The target is acyl-[acyl-carrier-protein]--UDP-N-acetylglucosamine O-acyltransferase from Candidatus Pelagibacterales: MRYLKIKNNLVHSTAIIDWKNLIIGRNNKIGPYAVIGVSAQHPKKKDSGKIIIGNNNKINQFVSIHRPTNIRKKTYIGNNNFIMNSCTIDHDCILEDNITLSSNVILGGNIHIMTGSNIGMKVLIHQNQVIGSYSMIGMGSLITRKIKILPGFIYYGKPAKKIKYNTIGLKRNKISIKILNKEITKFNKIKK

The starting design is a 64-residue minibinder: SSKKEEAIRMAKRLMKEAKENGEDLLDVLEEAMNAFNESGEFSDEELDQILKAVTKAGEELEEQ

Structure prediction before any mutation:
């Protein structure tokens, strides 16, 4: 079993992809036994709408990406994301850019992860959450529905608690305060 | 509250002084936000509002 070049992407021959309901860019790598386009895990809702994947994403083995629950919604993965093995991206999730999901991260439905966020191994995120830009969530954390993940903060625990504000990721990515202000403004529009 | 407004004013002044001294505005932001978080005086909503106000001020200073 090997990688095949399909639509300018590297796709492992064992990946199961609903191509009819996928809009995909280029330079993505989709690993072994990834499943893209599985039903939303809602017993009373029909899958509809499309999965959208941008460019330069790495989607490792056994990753599951679910279709949206509504024709007017999308499951969206932007650009330059690293999704490690065995992650679940449930229905209607939006992942922006430069996001790392470490191994075995489980996202509930309708989660919005903003640019530059780093999600540690085995993090579980309750549905309908917004994860602020350049935030970090420590390994094994539980993000419950009452927790707000502010841009630039590190969170850790079960349930997760705000630990500290940290600019290391901003500096490594050469993010100016102007760009950070744009991200904070966007966060405040989304988090409703 | 007046505490939130005072925090914003103090952080904006620190940002202005840092700009005048050629200091990295992200370092000042980090120090201020950690001080406010560690104080225990502010809710998450208040910290969000402080963060928004201070980063906007920092952007305005860099555009001068």
């Amino acid at each position: 079993m090997r990688y095949l070049k399909i639509k300018n992407n590297l796709v492992h021959s064992t990946a199961i992809i609903d191509w009819k309901n996928l809009i995909i860019g280029r330079n993505n790598k989709i690993g072994p036994y990834a499943v893209i386009g599985v039903s939303a895990q809602h017993p009373k809702k029909k899958d509809s709408g499309k999965i959208i994947i941008g460019n330069n994403n790495k989607i490792n083995q056994f990753v599951s990406i679910h279709r949206p629950t509504n024709i007017r919604k999308k499951t969206y993965i932007g650009n330059n994301n690293f999704i490690m093995n065995s992650c679940t991206i449930d229905h209607d999730c939006i992942l922006e850019d430069n996001i790392t999901l470490s191994s075995n991260v489980i996202l509930g439905g309708n989660i919005h992860i903003m640019t530059g966020s780093n999600i540690g191994m085995k993090v579980l995120i309750h549905q309908n959450q917004v994860i602020g830009s350049y935030s970090m969530i420590g390994m094994g954390s539980l993000i419950t529905r009452k927790i707000k993940i502010l841009p630039g903060f590190i969170y850790y625990g079960k349930p997760a608690k705000k630990i500290k504000y940290n600019t290391i990721g901003l500096k490594r990515n050469k993010i100016s305060i102007k760009i950070l202000n744009k991200e904070i403004t966007k966060f405040n529009k989304i988090k409703k | 509250s007046s505490k939130k407004e005072e925090a914003i004013r103090m952080a904006k002044r620190l940002m202005k002084e840092a700009k005048e001294n050629g200091e990295d505005l992200l370092d000042v932001l980090e120090e201020a936000m950690n001080a406010f978080n560690e104080s225990g005086e502010f809710s998450d909503e208040e910290l969000d509002q402080i963060l928004k106000a201070v980063t906007k001020a920092g952007e305005e200073l860099e555009e001068q």

All structures and outcomes here are computed rather than measured, so read every effect on binding as a prediction. Residues numbered up to 64 below are the binder's, and those with higher numbers are the target's.

The site lies near the target's C-terminus. Binder helix 2 crosses the strand residues F153, K162 and Y165 and reaches the helical T167, L170 and K171. Helix 3 follows the target helix from I177 to K191, beginning beside the loop bearing K148 and L150. Each variant is made from, and compared with, the best design so far, called the reference.

With D44→Q + E63→Y, the binder is expected to bind far less tightly. In the reference, these acids sit at opposite ends of helix 3, D44 paired with K162 and E63 with K178. Both charges are removed, but the variant cannot be placed reliably on the target, and neither mutation can be singled out.

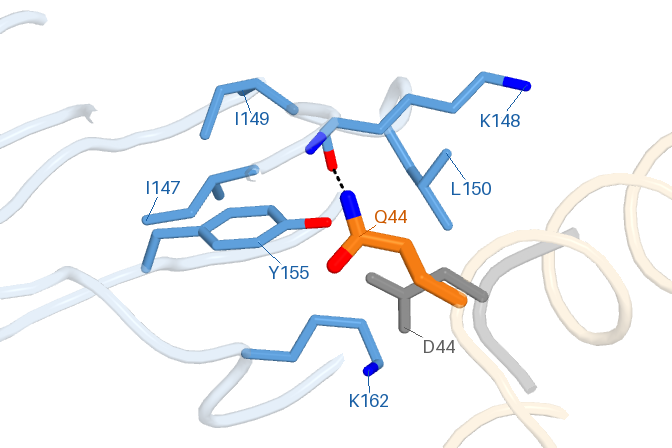
D44→Q near K148, L150 and K162, with the old side chain gray, the new one orange and target residues blue. Here and below, any dashes link polar atoms that lie close in one sampled model; a bond that most other predictions lack is treated as absent in the text.

Introduced into the binder, L26→N + E45→Q gives a predicted affinity that is severely compromised. L26, on helix 2, lies against L170, K171 and I177, while E45, on helix 3, pairs with K148 and K191. No dependable complex emerges, plausibly because a hydrophobic anchor and a charge attraction disappear together.

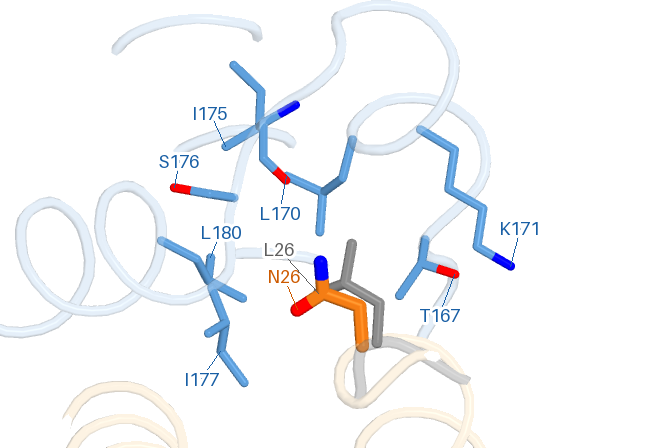
L26→N, overlaid on the reference pose, near L170, K171 and I177.

If L26→T + N34→S + E63→R is introduced, the computed verdict is a large impairment. The binding mode is again uncertain. Threonine offers less nonpolar surface than leucine, serine may not reach the Y165 backbone as N34 does from helix 2, and arginine puts a positive charge by K178. Any of these could contribute.

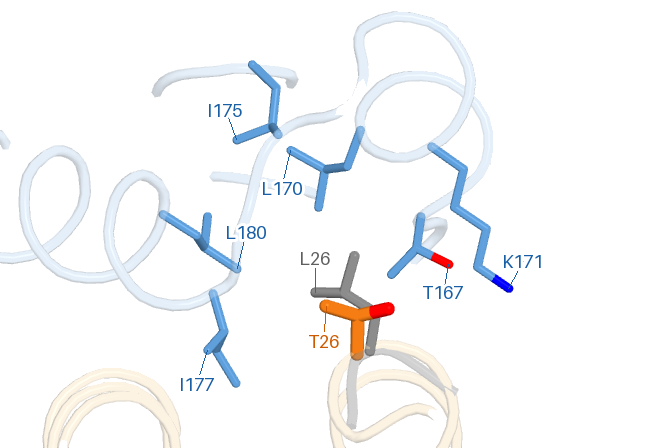
L26→T, superimposed on the reference pose, beside L170, K171 and I177.

If L25→A + D44→N + D48→V were made, binding would probably be improved. On helix 3, V48 gives up the aspartate's salt bridge to K191 but keeps L150 and adds F187, suggesting that this patch prefers a nonpolar partner. N44 trades the K162 salt bridge for contact with L150, and shortening residue 25 on helix 2 costs only a glancing touch on I177. Nearby, K52 gains a hydrogen bond to N181. All three mutations pass into the new reference.

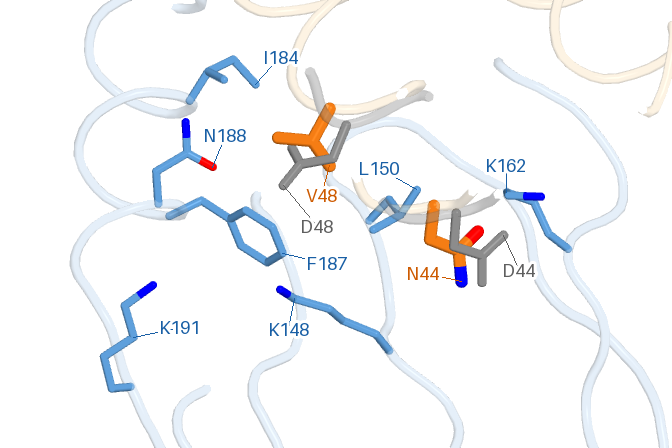
D48→V and D44→N with L150, K162, F187 and K191.

N34→D + E59→K is a large predicted loss for binding. N34 hydrogen-bonds to the Y165 backbone, and aspartate lacks its donor group. E59, on helix 3, rests against K178 and hydrogen-bonds to N181, so a lysine there might be repelled. Both explanations are inferences, as the variant has no trustworthy bound structure.

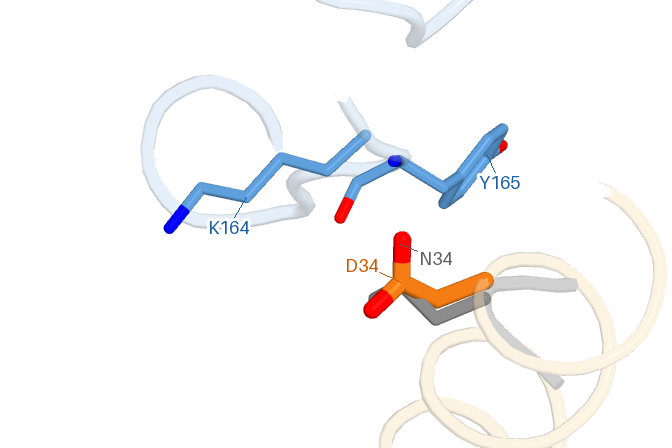
N34→D, laid over the reference pose, beside K164 and Y165.

With L26→T + T55→Q + E62→I, the binder is expected to hold on much more weakly. The smaller threonine replaces a leucine that touches T167, L170, K171 and I177. On helix 3, glutamine may be too long for the place T55 occupies against L180 and N181, while E62 only grazes the target. The model finds no convincing placement to separate these effects.

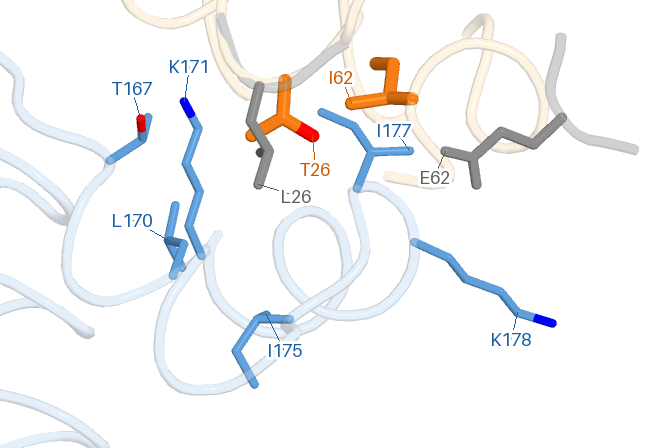
L26→T and E62→I on the reference pose, with L170, K171, I177 and K178.

Introduced together, E30→G + L51→Q + T55→V give a modelled affinity that is improved. In the middle of helix 3, Q51 retains the leucine's contacts with Y165 and I184 and adds hydrogen bonds to Y165 and the P151 backbone. V55 loses a hydrogen bond to N181 but extends its packing to I184. These gains apparently outweigh any cost on helix 2, where glycine surrenders most of E30's contact, including a hydrogen bond to T167. This variant becomes the reference.

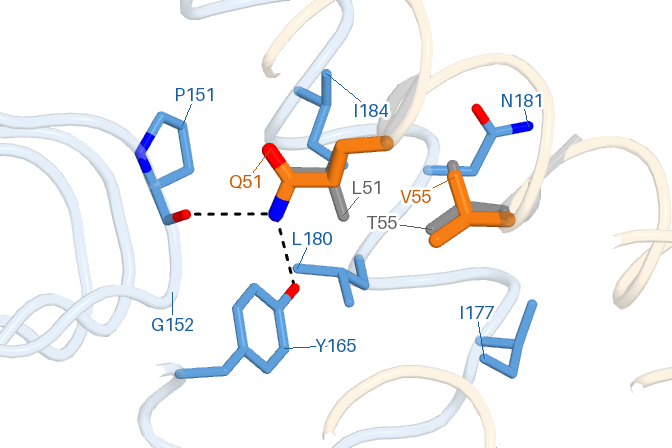
T55→V and L51→Q among P151, Y165, L180, N181 and I184.

If M15→N + L26→T is introduced, the forecast is severe impairment. T26 keeps K171 but loses L170, and neighboring A25 comes away from I177. Every variant carrying T26 has now fared badly, though never with that mutation alone. M15, on helix 1, scarcely reaches the target, so any harm from asparagine there may act through the binder's own fold.

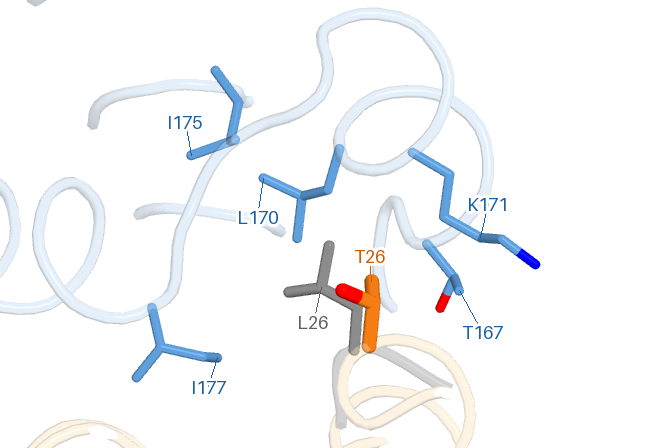
L26→T next to T167, L170, K171 and I177.

If V48→L + E59→L + E62→S were made, binding would probably be about the same. Residue 48 shifts from L150 to F187. L59 exchanges the hydrogen bond to N181 for packing along I177, K178 and N181, and residue 62 stays peripheral. Hydrogen bonds from N37 to K162 and from K52 to N181 also go, so gains and losses may cancel. The reference is unchanged.

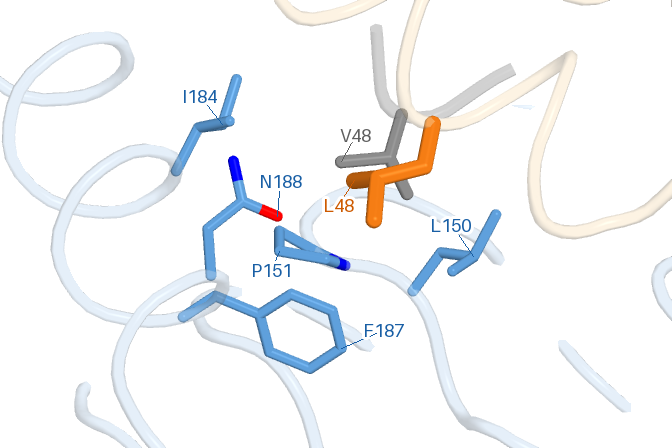
V48→L near L150, I184 and F187.

L26→Y + D27→I + E59→D is predicted to be a heavy loss. Tyrosine actually makes broader contact, reaching L170, I175, I177 and L180 and hydrogen-bonding to the backbone from I175 to I177, while D59 keeps the glutamate's partners. The clearest cost is on helix 2, where I27 abandons the salt bridge to K171. The bulky ring may also fit poorly, but the contacts do not establish that.

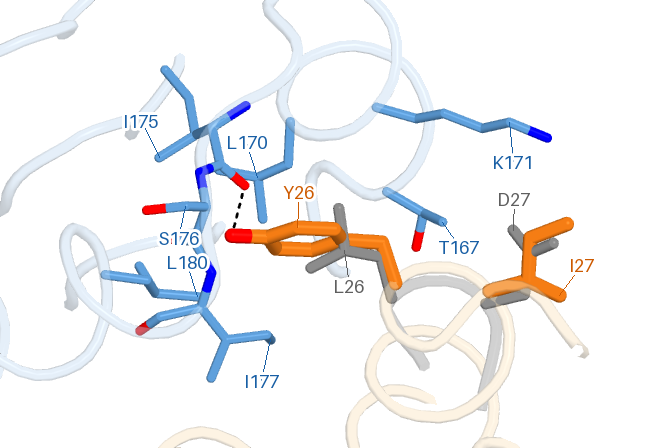
L26→Y and D27→I with L170, K171, I175 and I177.

With N37→Q + Q51→N, the binder is expected to bind less tightly. N51 still hydrogen-bonds to Y165 but, being one methylene shorter, misses the P151 backbone. On helix 2, the longer Q37 stays against F153 and K162 yet loses its hydrogen bond to the lysine. Both remain amides, which suggests that reach matters.

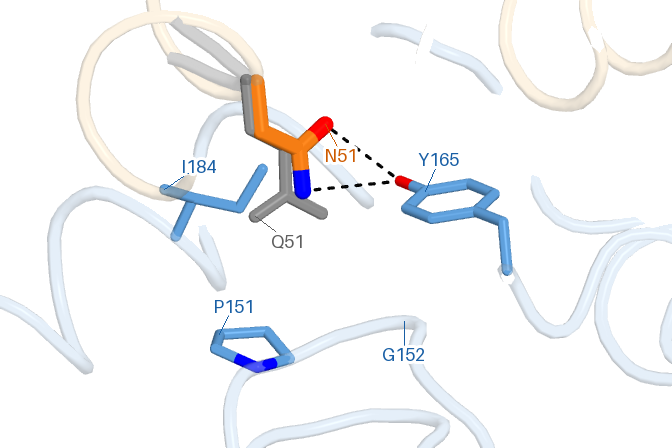
Q51→N beside P151, G152, Y165 and I184.

Introduced into the binder, D27→N + K52→N + E62→Q leaves the computed affinity badly compromised. N27 reduces the K171 salt bridge to a neutral hydrogen bond. On helix 3, N52 still touches I184 but loses the lysine's hydrogen bonds to N181 and T185. Closer contact between Q62 and I177 seems unable to compensate.

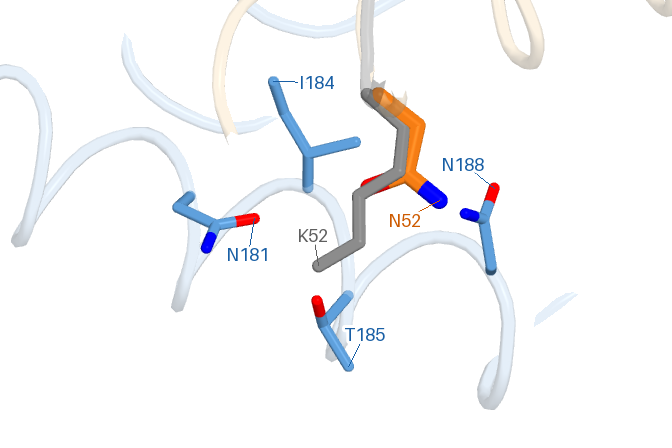
K52→N facing N181, I184, T185 and N188.

If G30→Q + K52→A is introduced, the predicted verdict is impairment. Q30 recovers packing against Y165 and hydrogen bonds to T167, much like the original glutamate. A52, however, cannot hydrogen-bond to N181 or T185 and only brushes I184. Truncating the lysine looks the likelier cause, although contacts also shift along helix 2.

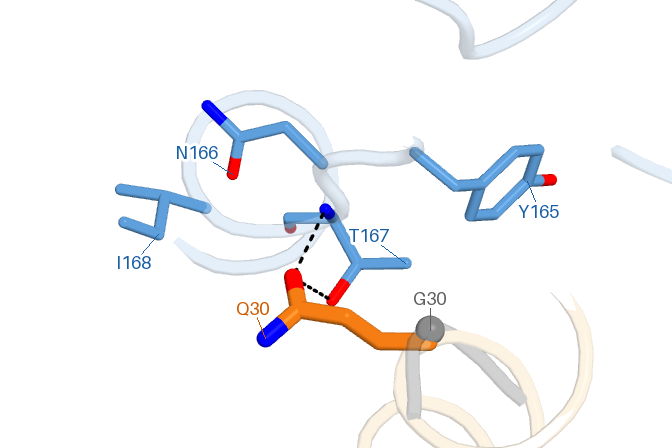
G30→Q alongside Y165, N166 and T167.

If N44→Q + Q51→I + V55→A were made, binding would probably be greatly weakened. Isoleucine cannot supply Q51's hydrogen bonds, alanine has less surface for L180 and I184, and glutamine may disturb the hydrogen bond that N44 now makes to K162. With no reliable model of this complex, the blame cannot be divided.

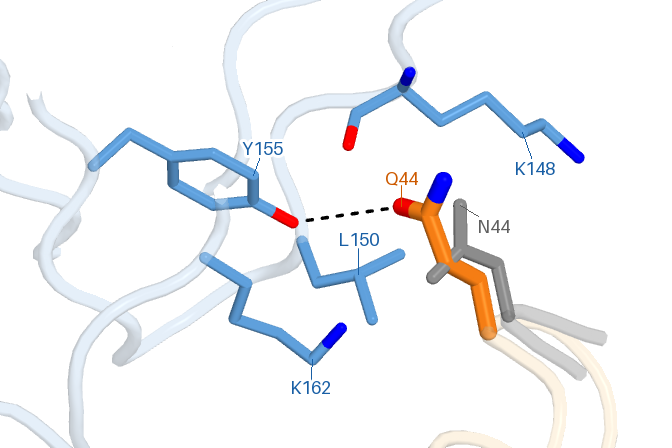
N44→Q near K148, L150, Y155 and K162.

N44→D + V48→L is a predicted gain for binding. The restored D44 forms a salt bridge with K162 while keeping contact with L150. L48 leaves L150 to lie against F187, N188 and K191, and E45 pairs with K191. Leucine here brought no net benefit earlier in different company, so the gain may depend on the aspartate or on the combination. Both mutations enter the reference.

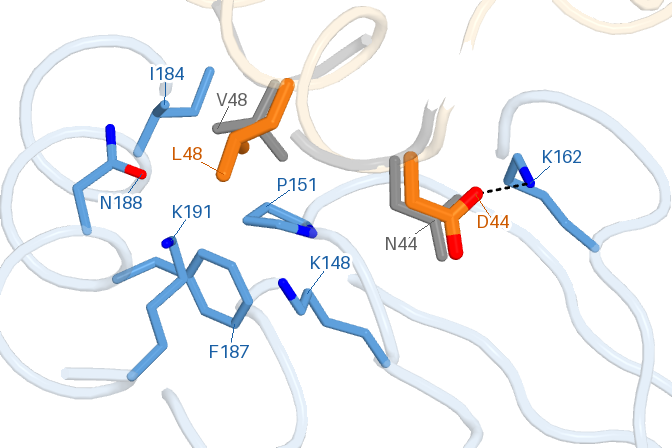
V48→L and N44→D with K162, F187, N188 and K191.

With N37→Q + L48→I + E62→K, weaker binding is expected. The β-branched I48 touches L150 and F187 but no longer N188 or K191, and K62 loses the glutamate's contact with I177. Q37 reaches F153 and the K162 backbone, so it shows no obvious defect here, although both variants containing it have fallen behind.

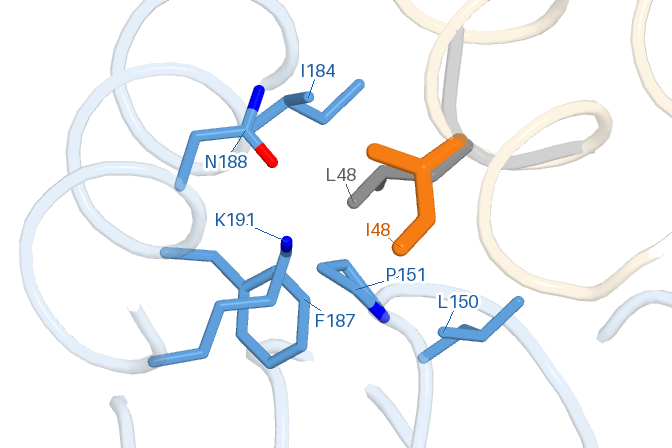
L48→I among L150, F187, N188 and K191.

Introduced into the binder, S1→M + A25→L gives a predicted affinity that is essentially conserved. The N-terminal residue makes no lasting contact in either form, and both alanine and leucine at 25 touch I177. L26 also picks up I177, with no evident benefit, so the reference stands.

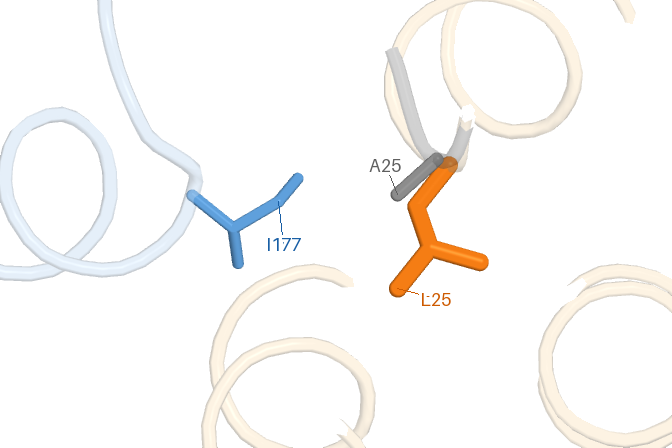
A25→L beside I177.

The best design overall carries L25→A + E30→G + D48→L + L51→Q + T55→V, has a confidently modelled interface, and is predicted to bind far better than the start: SSKKEEAIRMAKRLMKEAKENGEDALDVLGEAMNAFNESGEFSDEELLQIQKAVVKAGEELEEQ

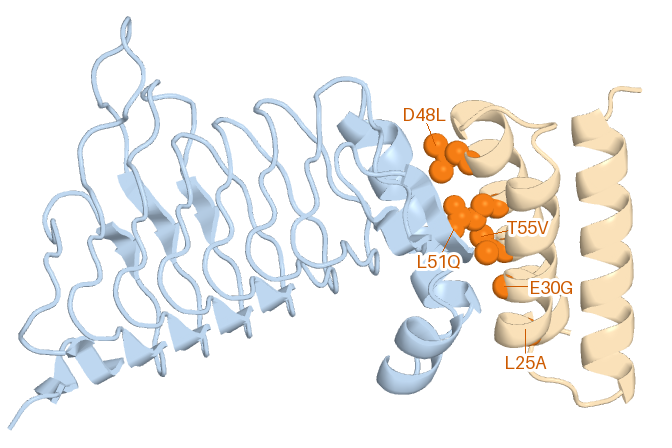
The final complex, with the target pale blue, the binder pale orange and side chains that differ from the start as orange spheres.

Against this target, the predictions favor a largely nonpolar center bordered by acids that meet its lysines. Since mutations always came in groups, preferences at single positions remain inferences. On helix 2, the favored arrangement is leucine at 26 against L170, with D24 and D27 paired to K171. L29 and M33, never varied, cover Y165 and F153, while asparagines at 34 and 37 hydrogen-bond to the Y165 backbone and K162. Position 25 accepts alanine or leucine, and 30 tolerates glycine.

On helix 3, the predictions favor acids at 44 and 45 for K162 and K191, leucine at 48 against F187, and valine at 55 against L180 and I184. Its polar contacts appear to need reach, with glutamine at 51 spanning Y165 and the P151 backbone and lysine at 52 extending to T185. E59 completes the face at K178 and N181. The changes to avoid are a polar or bulky replacement at 26, loss of charge at 27, shorter side chains at 51 or 52, glutamine at 37 or 44, and positive charges near K178.